# A nanobody against a probable Burkholderia chorismate pyruvate-lyase

The binder covered a surface made of short helices, a loop leading out of them, and an arginine-bearing patch from nearer the target's N-terminus. The target was a probable chorismate pyruvate-lyase from Burkholderia, and the binder was a 124-residue nanobody. All structures and statements about binding here came from computation, not from experiment.

Target sequence: MHWVDSIDIDVLPVEACWLQAGGSLTRRLQALGEYSLSVVSEHRAFPHADEMAGLEGFGAQDCWIREVVMSLDGVPCVCARTLVPTSGIDSDWQDVRKLGNVPLGHLLYHPSITRTCFEYSVVEGRSPLADLSLRFGRISGRRLARRSRFFKSEIPIQVSECFLPDFWSFAAPQVLEAECAG

Starting nanobody: QVQLQESGGGLVQPGGSLRLSCAASGRTDDIFTLGWFRQAPGKGREFVASIFWKLDITDYTDSVKGRFTISRDNAKNTMYLQMNNLKPEDTATYYCARIPTDGEKPGSQEEYHWGQGTQVTVSS

In silico complex, binder last:
Amino acid sequence: MHWVDSIDIDVLPVEACWLQAGGSLTRRLQALGEYSLSVVSEHRAFPHADEMAGLEGFGAQDCWIREVVMSLDGVPCVCARTLVPTSGIDSDWQDVRKLGNVPLGHLLYHPSITRTCFEYSVVEGRSPLADLSLRFGRISGRRLARRSRFFKSEIPIQVSECFLPDFWSFAAPQVLEAECAG
Amino acid sequence: QVQLQESGGGLVQPGGSLRLSCAASGRTDDIFTLGWFRQAPGKGREFVASIFWKLDITDYTDSVKGRFTISRDNAKNTMYLQMNNLKPEDTATYYCARIPTDGEKPGSQEEYHWGQGTQVTVSS
Repeated sequence: MHWVDSIDIDVLPVEACWLQAGGSLTRRLQALGEYSLSVVSEHRAFPHADEMAGLEGFGAQDCWIREVVMSLDGVPCVCARTLVPTSGIDSDWQDVRKLGNVPLGHLLYHPSITRTCFEYSVVEGRSPLADLSLRFGRISGRRLARRSRFFKSEIPIQVSECFLPDFWSFAAPQVLEAECAG
Repeated sequence: QVQLQESGGGLVQPGGSLRLSCAASGRTDDIFTLGWFRQAPGKGREFVASIFWKLDITDYTDSVKGRFTISRDNAKNTMYLQMNNLKPEDTATYYCARIPTDGEKPGSQEEYHWGQGTQVTVSS
């Protein structure tokens, strides 16, 4: 996958709004329907090349990896892939292993944590996030992704989120101005 | 509506101990974070410790690690801060807060709900 700092002009206004929206994605999704989260996997693996660049000095090690799918009214809408360098999962980020079905955001929106700006991608080629995104929802349709890093101290946690094709049916009829202006 | 009431503050000698309590009422679920913040005169409110209620996950600012322990009693909807080996620099008004776990930005205090505060004074 190819990650860029600014949104391509080929996205629709509603897509740009959701990709750029700060704050809790969980909170924004809950405004659209009955939210649920399922854990797809939790495992250790070496990060892919596109994932390593985002982890800077910490990308050349195994990571603890959590993959989830978030659904509205039982329909898969967003999948996410979280990478925690092993040095972080054994120290500052150890509690991430306790989450189960609790959304990760509940640990990240905290006084001691900062977040980087988003990077964006259109899902293409072979990557772990691309493979995850193809397991859910309809096969056809564009998959738009964003990622950022959170810091409690020096070791990042990288969160990558992919908006699945069916999500836009929920987003399009809602009050977009209120959601995006916030 | 969440309402927060602190208690347990007081005057103590250096090396002494106090236990603060924060009774939280009006909540309807266990997906929230409560925290302790403190404010010395002329300074902003600084983070001391927090507890994510559902999973009993705690966090502490570096200057209190090993000396302060946050805990909860789920049946009483009450958070505690056990403060041991108190130092003069711990002197402050201590506030209980509800920290939104789904706010607009990490670290922002704008969406917090605050209690009224309790004074802790560490002096010989």

Residues are numbered sequentially along each chain, not by an antibody scheme. In the starting model, the binder's CDR2 lay across the target's helical residues from Asp95 to Leu107, while its framework residues Phe37 and Phe47 rested on the target loop around Pro111. CDR3 reached from that loop to the target's Arg27. Each variant was built on the best design so far and compared with it.

## The flanks of CDR3

Introduced into the binder, p.Pro100Tyr left the predicted affinity about the same. Pro100 had only grazed the target's Tyr109, and the tyrosine found no lasting partner. The binder's neighbouring Thr101 gave up the target's His106 for Ser24 and Tyr109, and smaller gains and losses appeared in CDR2. These shifts seemed to cancel out, and the starting design was kept.

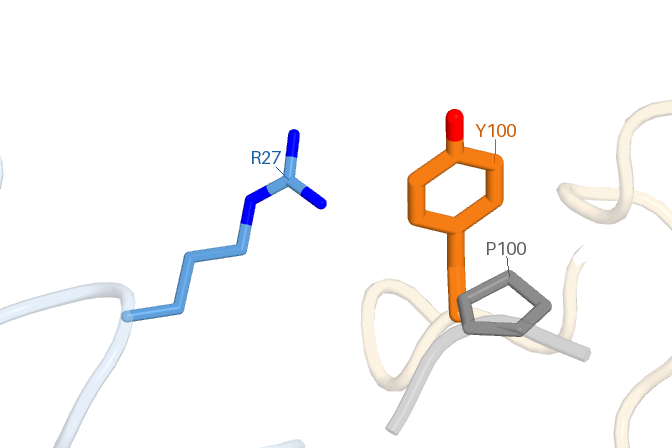
The p.Pro100Tyr site near the target's Arg27, with the old side chain in gray, the new one in orange and target residues in blue. Dashes in these pictures mark polar contacts in a single prediction; the discussion ignores those that don't recur across predictions.

With p.Tyr112Arg, the predicted affinity fell sharply. The binder's Tyr112 had made only glancing contact with the target's Pro111, and the variant could not be placed on the target with confidence. So slight a contact did not explain the loss, although the ring may have helped support CDR3. Tyr112 was retained.

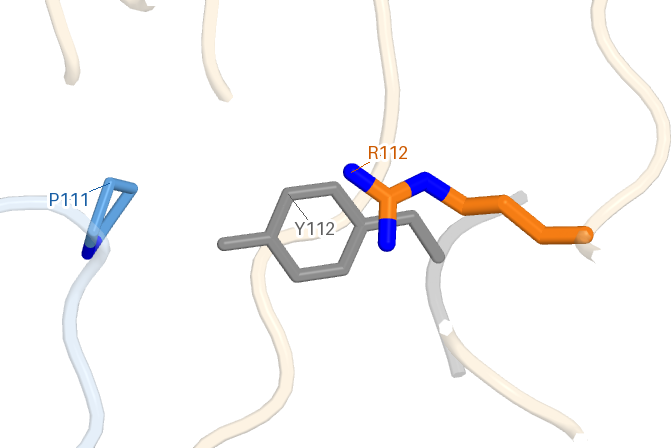
The p.Tyr112Arg variant laid onto the earlier design's pose, beside the target's Pro111.

## CDR2 and CDR3 across the helices and loop

Judged against the best design so far, p.Ile57Phe/p.Tyr112Arg conferred greatly diminished predicted binding. Ile57 in CDR2 had nestled against the target's Asp95, Lys98 and Leu107, and no reliable pose remained after the change. Because the arginine alone had already caused a large loss, this discarded pair said little about phenylalanine at position 57.

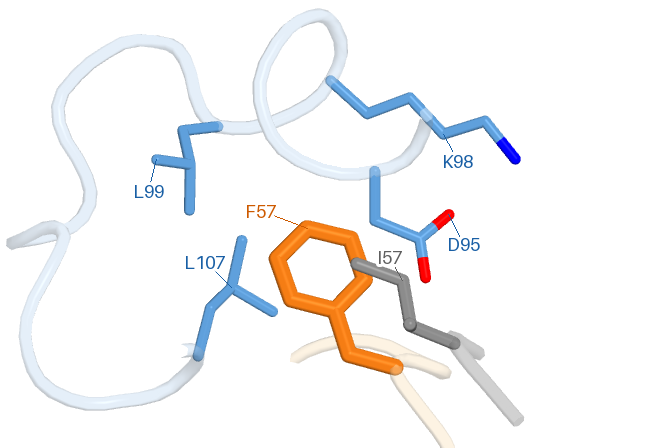
The p.Ile57Phe substitution among the target's Asp95, Lys98, Leu99 and Leu107.

The binder with p.Phe52Thr/p.Asp102Leu was expected to bind less tightly than the best design so far, and its placement was uncertain. Phe52 in CDR2 had covered the target's Val102, His106 and Leu107, while Asp102 in CDR3 had lain against the target's Arg27 and hydrogen bonded to it through the backbone. Threonine offered much less nonpolar surface, and leucine removed a negative charge beside the arginine. Either could have been responsible, and neither was kept.

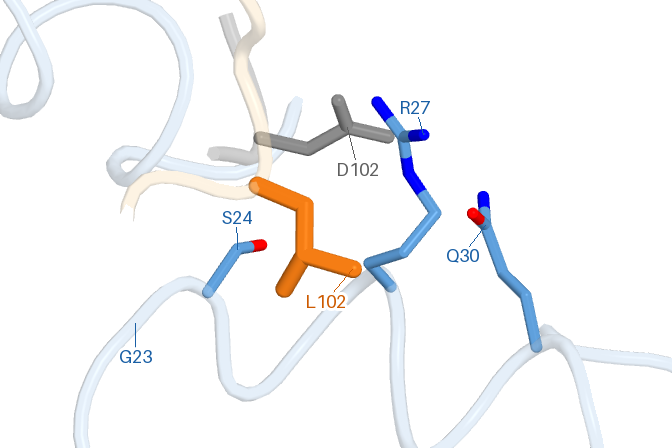
The p.Asp102Leu substitution near the target's Gly23, Ser24, Arg27 and Gln30.

For p.Pro106Ile, the prediction was that binding went up. This CDR3 position touched the target's Tyr109, Ile113, Arg115 and Phe150 both before and after, while the binder's Gly107 lost a backbone hydrogen bond to the target's His110. With the same partners in place, the gain plausibly came from a branched hydrocarbon filling this largely nonpolar hollow better than the proline ring. Ile106 was carried forward.

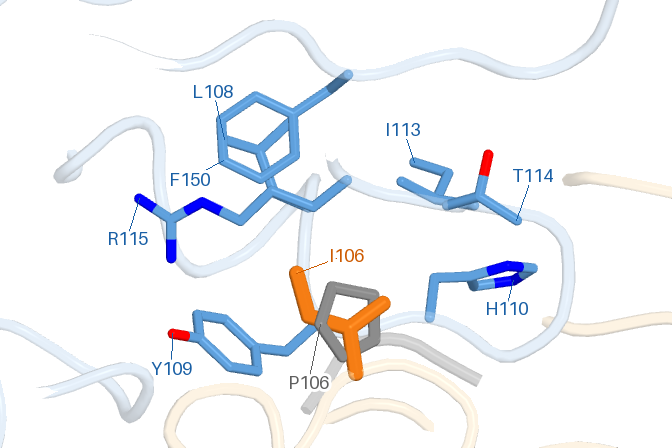
The p.Pro106Ile substitution with the target's Tyr109, Ile113, Arg115, Phe150 and their neighbours.

Introduced into the binder, p.Leu55Tyr/p.Asp102Asn severely compromised the predicted affinity. Leu55 in CDR2 had sat against the target's Leu99 and Val102, and Asp102 against its Arg27, but the variant had no dependable pose. Tyrosine brought bulk and a hydroxyl to an aliphatic patch, while asparagine kept the shape of aspartate without its charge. The pair did not separate these effects and was set aside.

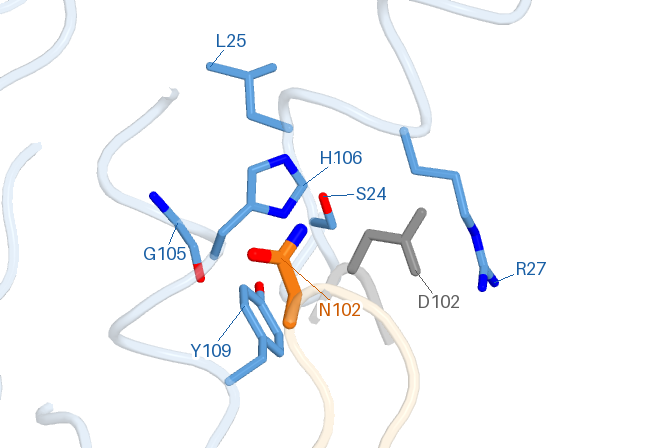
The p.Asp102Asn substitution laid onto the earlier design's pose, near the target's Ser24, Arg27, His106 and Tyr109.

## CDR1 and the edge of the target loop

With p.Ile31Tyr/p.Gly107Asn, the predicted affinity rose. In CDR1, Ile31 had touched the target's His106, and the longer tyrosine also reached its Val102. In CDR3, Gly107 had merely brushed the target's His110 and Pro111, whereas asparagine leaned on Pro111 and hydrogen bonded to its backbone. Elsewhere, the binder's Asp59 gained a salt bridge to the target's Lys152, and the binder's Lys54 left the target's Val102. Both new side chains added contact, so neither could take the credit alone, and both were carried forward.

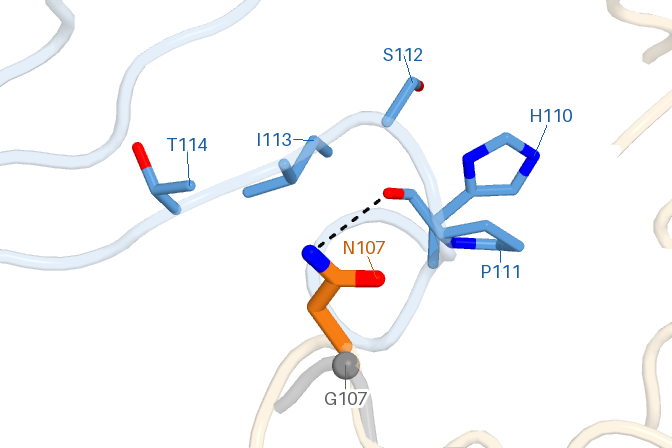
The p.Gly107Asn substitution beside the target loop from His110 to Thr114.

Judged against this new best design, p.Asn107His conferred diminished predicted binding. Histidine kept the packing and backbone hydrogen bond at the target's Pro111 and added the same interactions with its Ile113. However, the binder's Ile106 lost its own contact with that isoleucine. The larger ring may have gained its partner at the expense of a more valuable nonpolar fit next door. Asn107 stayed.

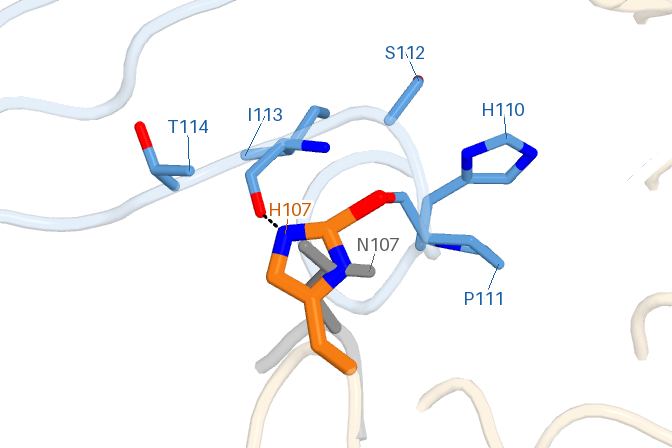
The p.Asn107His substitution alongside the target's His110, Pro111, Ser112, Ile113 and Thr114.

## The CDR2 tip on the helical patch

The binder with p.Leu55Gly/p.Ile57Val was expected to bind far more weakly than the best design so far. Leu55 had covered the target's Leu99 and Val102, and Ile57 its Asp95, Lys98 and Leu107. Removing one side chain and shortening the other left no convincing pose, probably because too little hydrocarbon remained to cover the patch. The individual costs were unknown, and the pair was dropped.

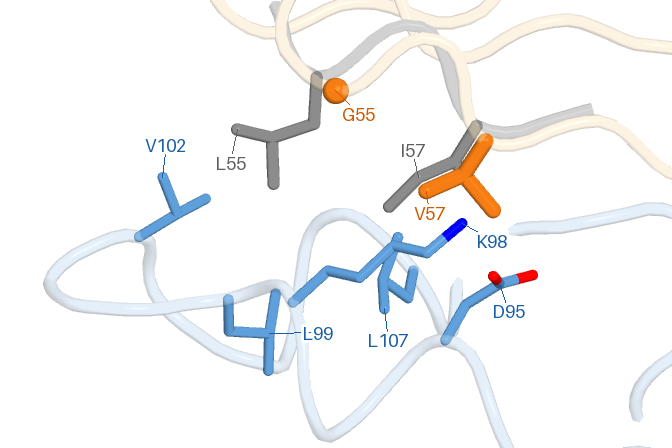
The p.Leu55Gly/p.Ile57Val variant laid onto the earlier design's pose, facing the target's Asp95, Lys98, Leu99, Val102 and Leu107.

For p.Ile57Gly/p.Asn107Thr, predicted binding was down steeply, and the binder's position could not be established. Glycine had nothing to offer the target's Asp95, Lys98 and Leu107. Threonine, shorter than asparagine and branched close to the main chain, may have been unable to keep the hydrogen bond to the backbone of the target's Pro111. With separate parts of the interface changed together, the loss could not be assigned. Neither substitution was kept.

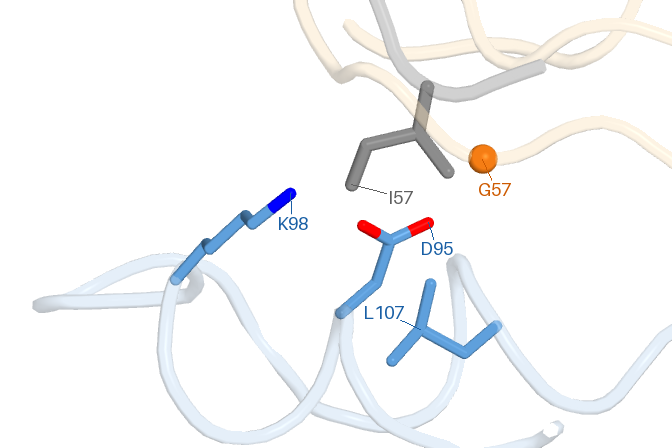
The p.Ile57Gly substitution opposite the target's Asp95, Lys98 and Leu107.

## Around the target's His110 and Pro111

Introduced into the binder, p.Ser50Leu/p.Glu111Asp improved the predicted affinity. Ser50 in CDR2 had hydrogen bonded to the target's His110. Leucine instead packed against both His110 and Pro111, and the binder's Asp59 took up hydrogen bonding to the histidine. At CDR3 position 111, the glutamate by then had no persistent target contact, and neither did the aspartate.

CDR3 also shifted. Its Asp102 gained a salt bridge to the target's Arg27 as its Glu104 lost one, and its Thr101 met the target's Tyr109. The binder's Ile99 and Gly103 let go of the target's Pro111 and Ser24, respectively. The leucine packing was the most visible explanation, but an indirect effect of Asp111 could not be excluded. Both substitutions were carried forward.

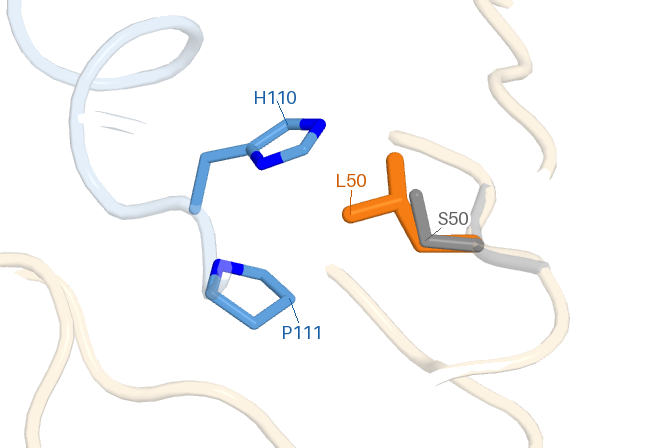
The p.Ser50Leu substitution next to the target's His110 and Pro111.

With p.Phe52His/p.Asp59Val, the predicted affinity fell a long way, and no trustworthy pose emerged. Histidine put a smaller, more polar ring where Phe52 had covered the target's Val102, His106 and Leu107. Valine could make neither Asp59's hydrogen bond to the target's His110 nor its salt bridge to Lys152. Either mismatch might have been enough, and both earlier residues were retained.

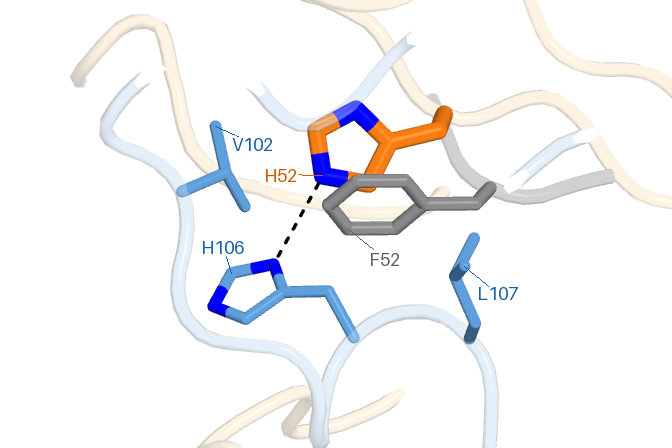
The p.Phe52His substitution facing the target's Val102, His106 and Leu107.

## From the Tyr109 hollow back to CDR2

Judged against the best design so far, p.Ile99Val/p.Ile106Arg conferred much weaker predicted binding, with no credible pose. The binder's Ile99 had come to rest on the target's Tyr109. Its Ile106 had packed among the target's Tyr109, Ile113, Thr114 and Phe150, with a backbone hydrogen bond to His110. A long, charged arginine seemed a poor match for a hollow that had accepted proline and isoleucine, though the shorter valine may also have contributed. The pair was discarded.

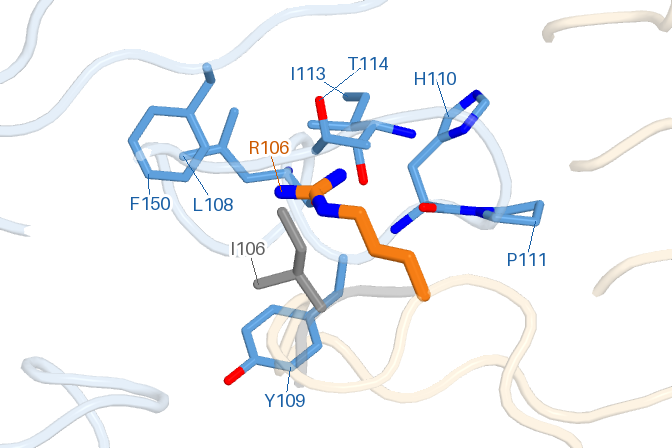
The p.Ile106Arg substitution laid onto the earlier design's pose, among target residues including Tyr109, Ile113, Thr114 and Phe150.

The binder with p.Leu50Phe/p.Asn107His was expected to bind far less tightly than the best design so far, and could not be positioned reliably. Leu50 had lain on the target's His110 and Pro111. Asn107 had also touched Pro111, with its hydrogen bond now directed to the backbone of the target's Ile113. Histidine had already been unfavourable in an earlier design, and adding phenylalanine may have crowded the loop further. Neither was adopted.

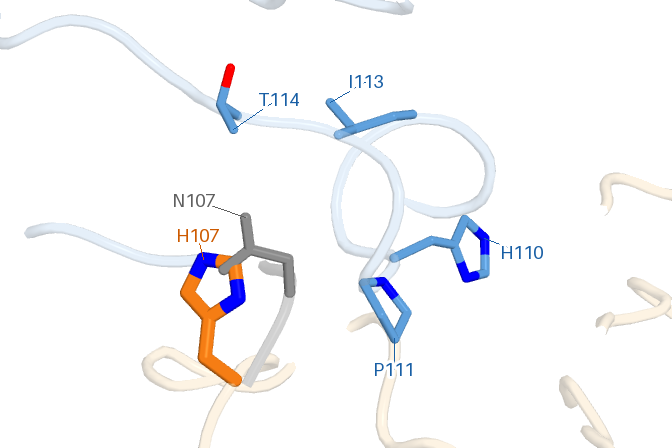
The p.Asn107His substitution with the target's His110, Pro111, Ile113 and Thr114.

For p.Leu55Tyr alone, predicted binding was down by a wide margin. Leucine's fit against the target's Leu99 and Val102 gave way to a model with no secure pose, suggesting that the patch suited a compact aliphatic group better than a phenol ring. Tyrosine could therefore have accounted for the earlier loss with p.Leu55Tyr/p.Asp102Asn, leaving the effect of that asparagine unresolved. Leu55 was kept.

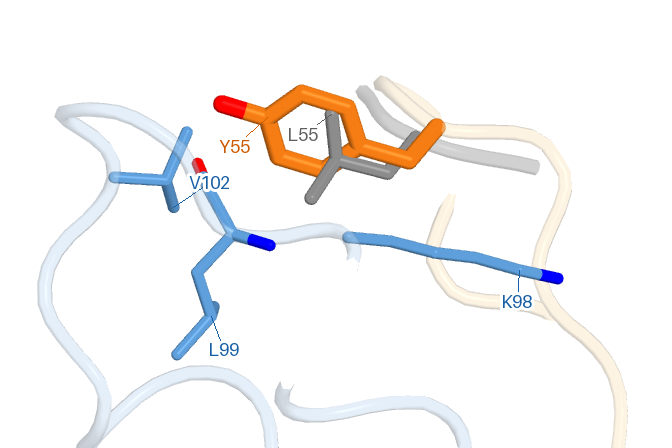
The p.Leu55Tyr variant laid onto the earlier design's pose, near the target's Lys98, Leu99 and Val102.

## The whole interface

The best design overall carried p.Ile31Tyr/p.Ser50Leu/p.Pro106Ile/p.Gly107Asn/p.Glu111Asp. It was predicted to bind far better than the starting nanobody, and its interface was modelled with confidence.

Final nanobody: QVQLQESGGGLVQPGGSLRLSCAASGRTDDYFTLGWFRQAPGKGREFVALIFWKLDITDYTDSVKGRFTISRDNAKNTMYLQMNNLKPEDTATYYCARIPTDGEKINSQEDYHWGQGTQVTVSS

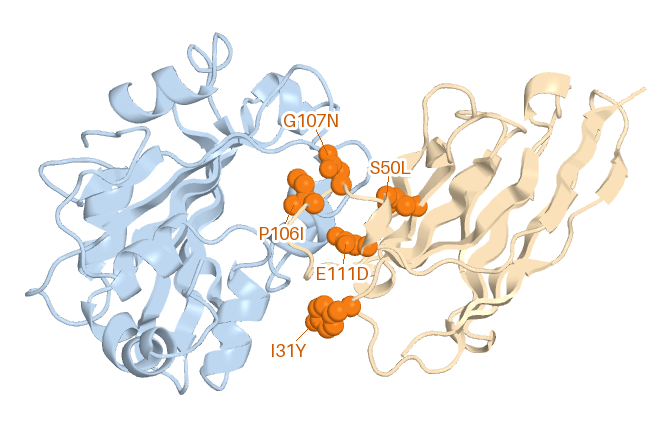
The final complex, with the target in pale blue, the binder in pale orange and side chains that differ from the start as orange spheres.

The predictions favoured close-fitting nonpolar side chains over the target's helices and loop. The clearest cases, each tested alone, were isoleucine at binder position 106, in the hollow by the target's Tyr109, Ile113 and Phe150, and leucine at position 55, on the target's Leu99 and Val102. Paired substitutions also supported the binder's Tyr31, Phe52 and Ile57 on the helical patch. They likewise supported its Leu50, which joined the untested framework residues Phe37 and Phe47 around the target's Pro111.

The favoured polar residues each had a specific partner. The binder's Asn107 met the backbone of the target loop, its Asp59 the target's His110 and Lys152, and its Asp102 the target's Arg27, although the value of neither aspartate was isolated.

The predictions argued most directly against tyrosine at binder position 55, histidine at 107 and arginine at 112, where the original tyrosine mattered despite scant target contact. Less certainly, they disfavoured shrinking the nonpolar CDR2 side chains, enlarging Leu50 to an aromatic ring, or placing a charge at position 106.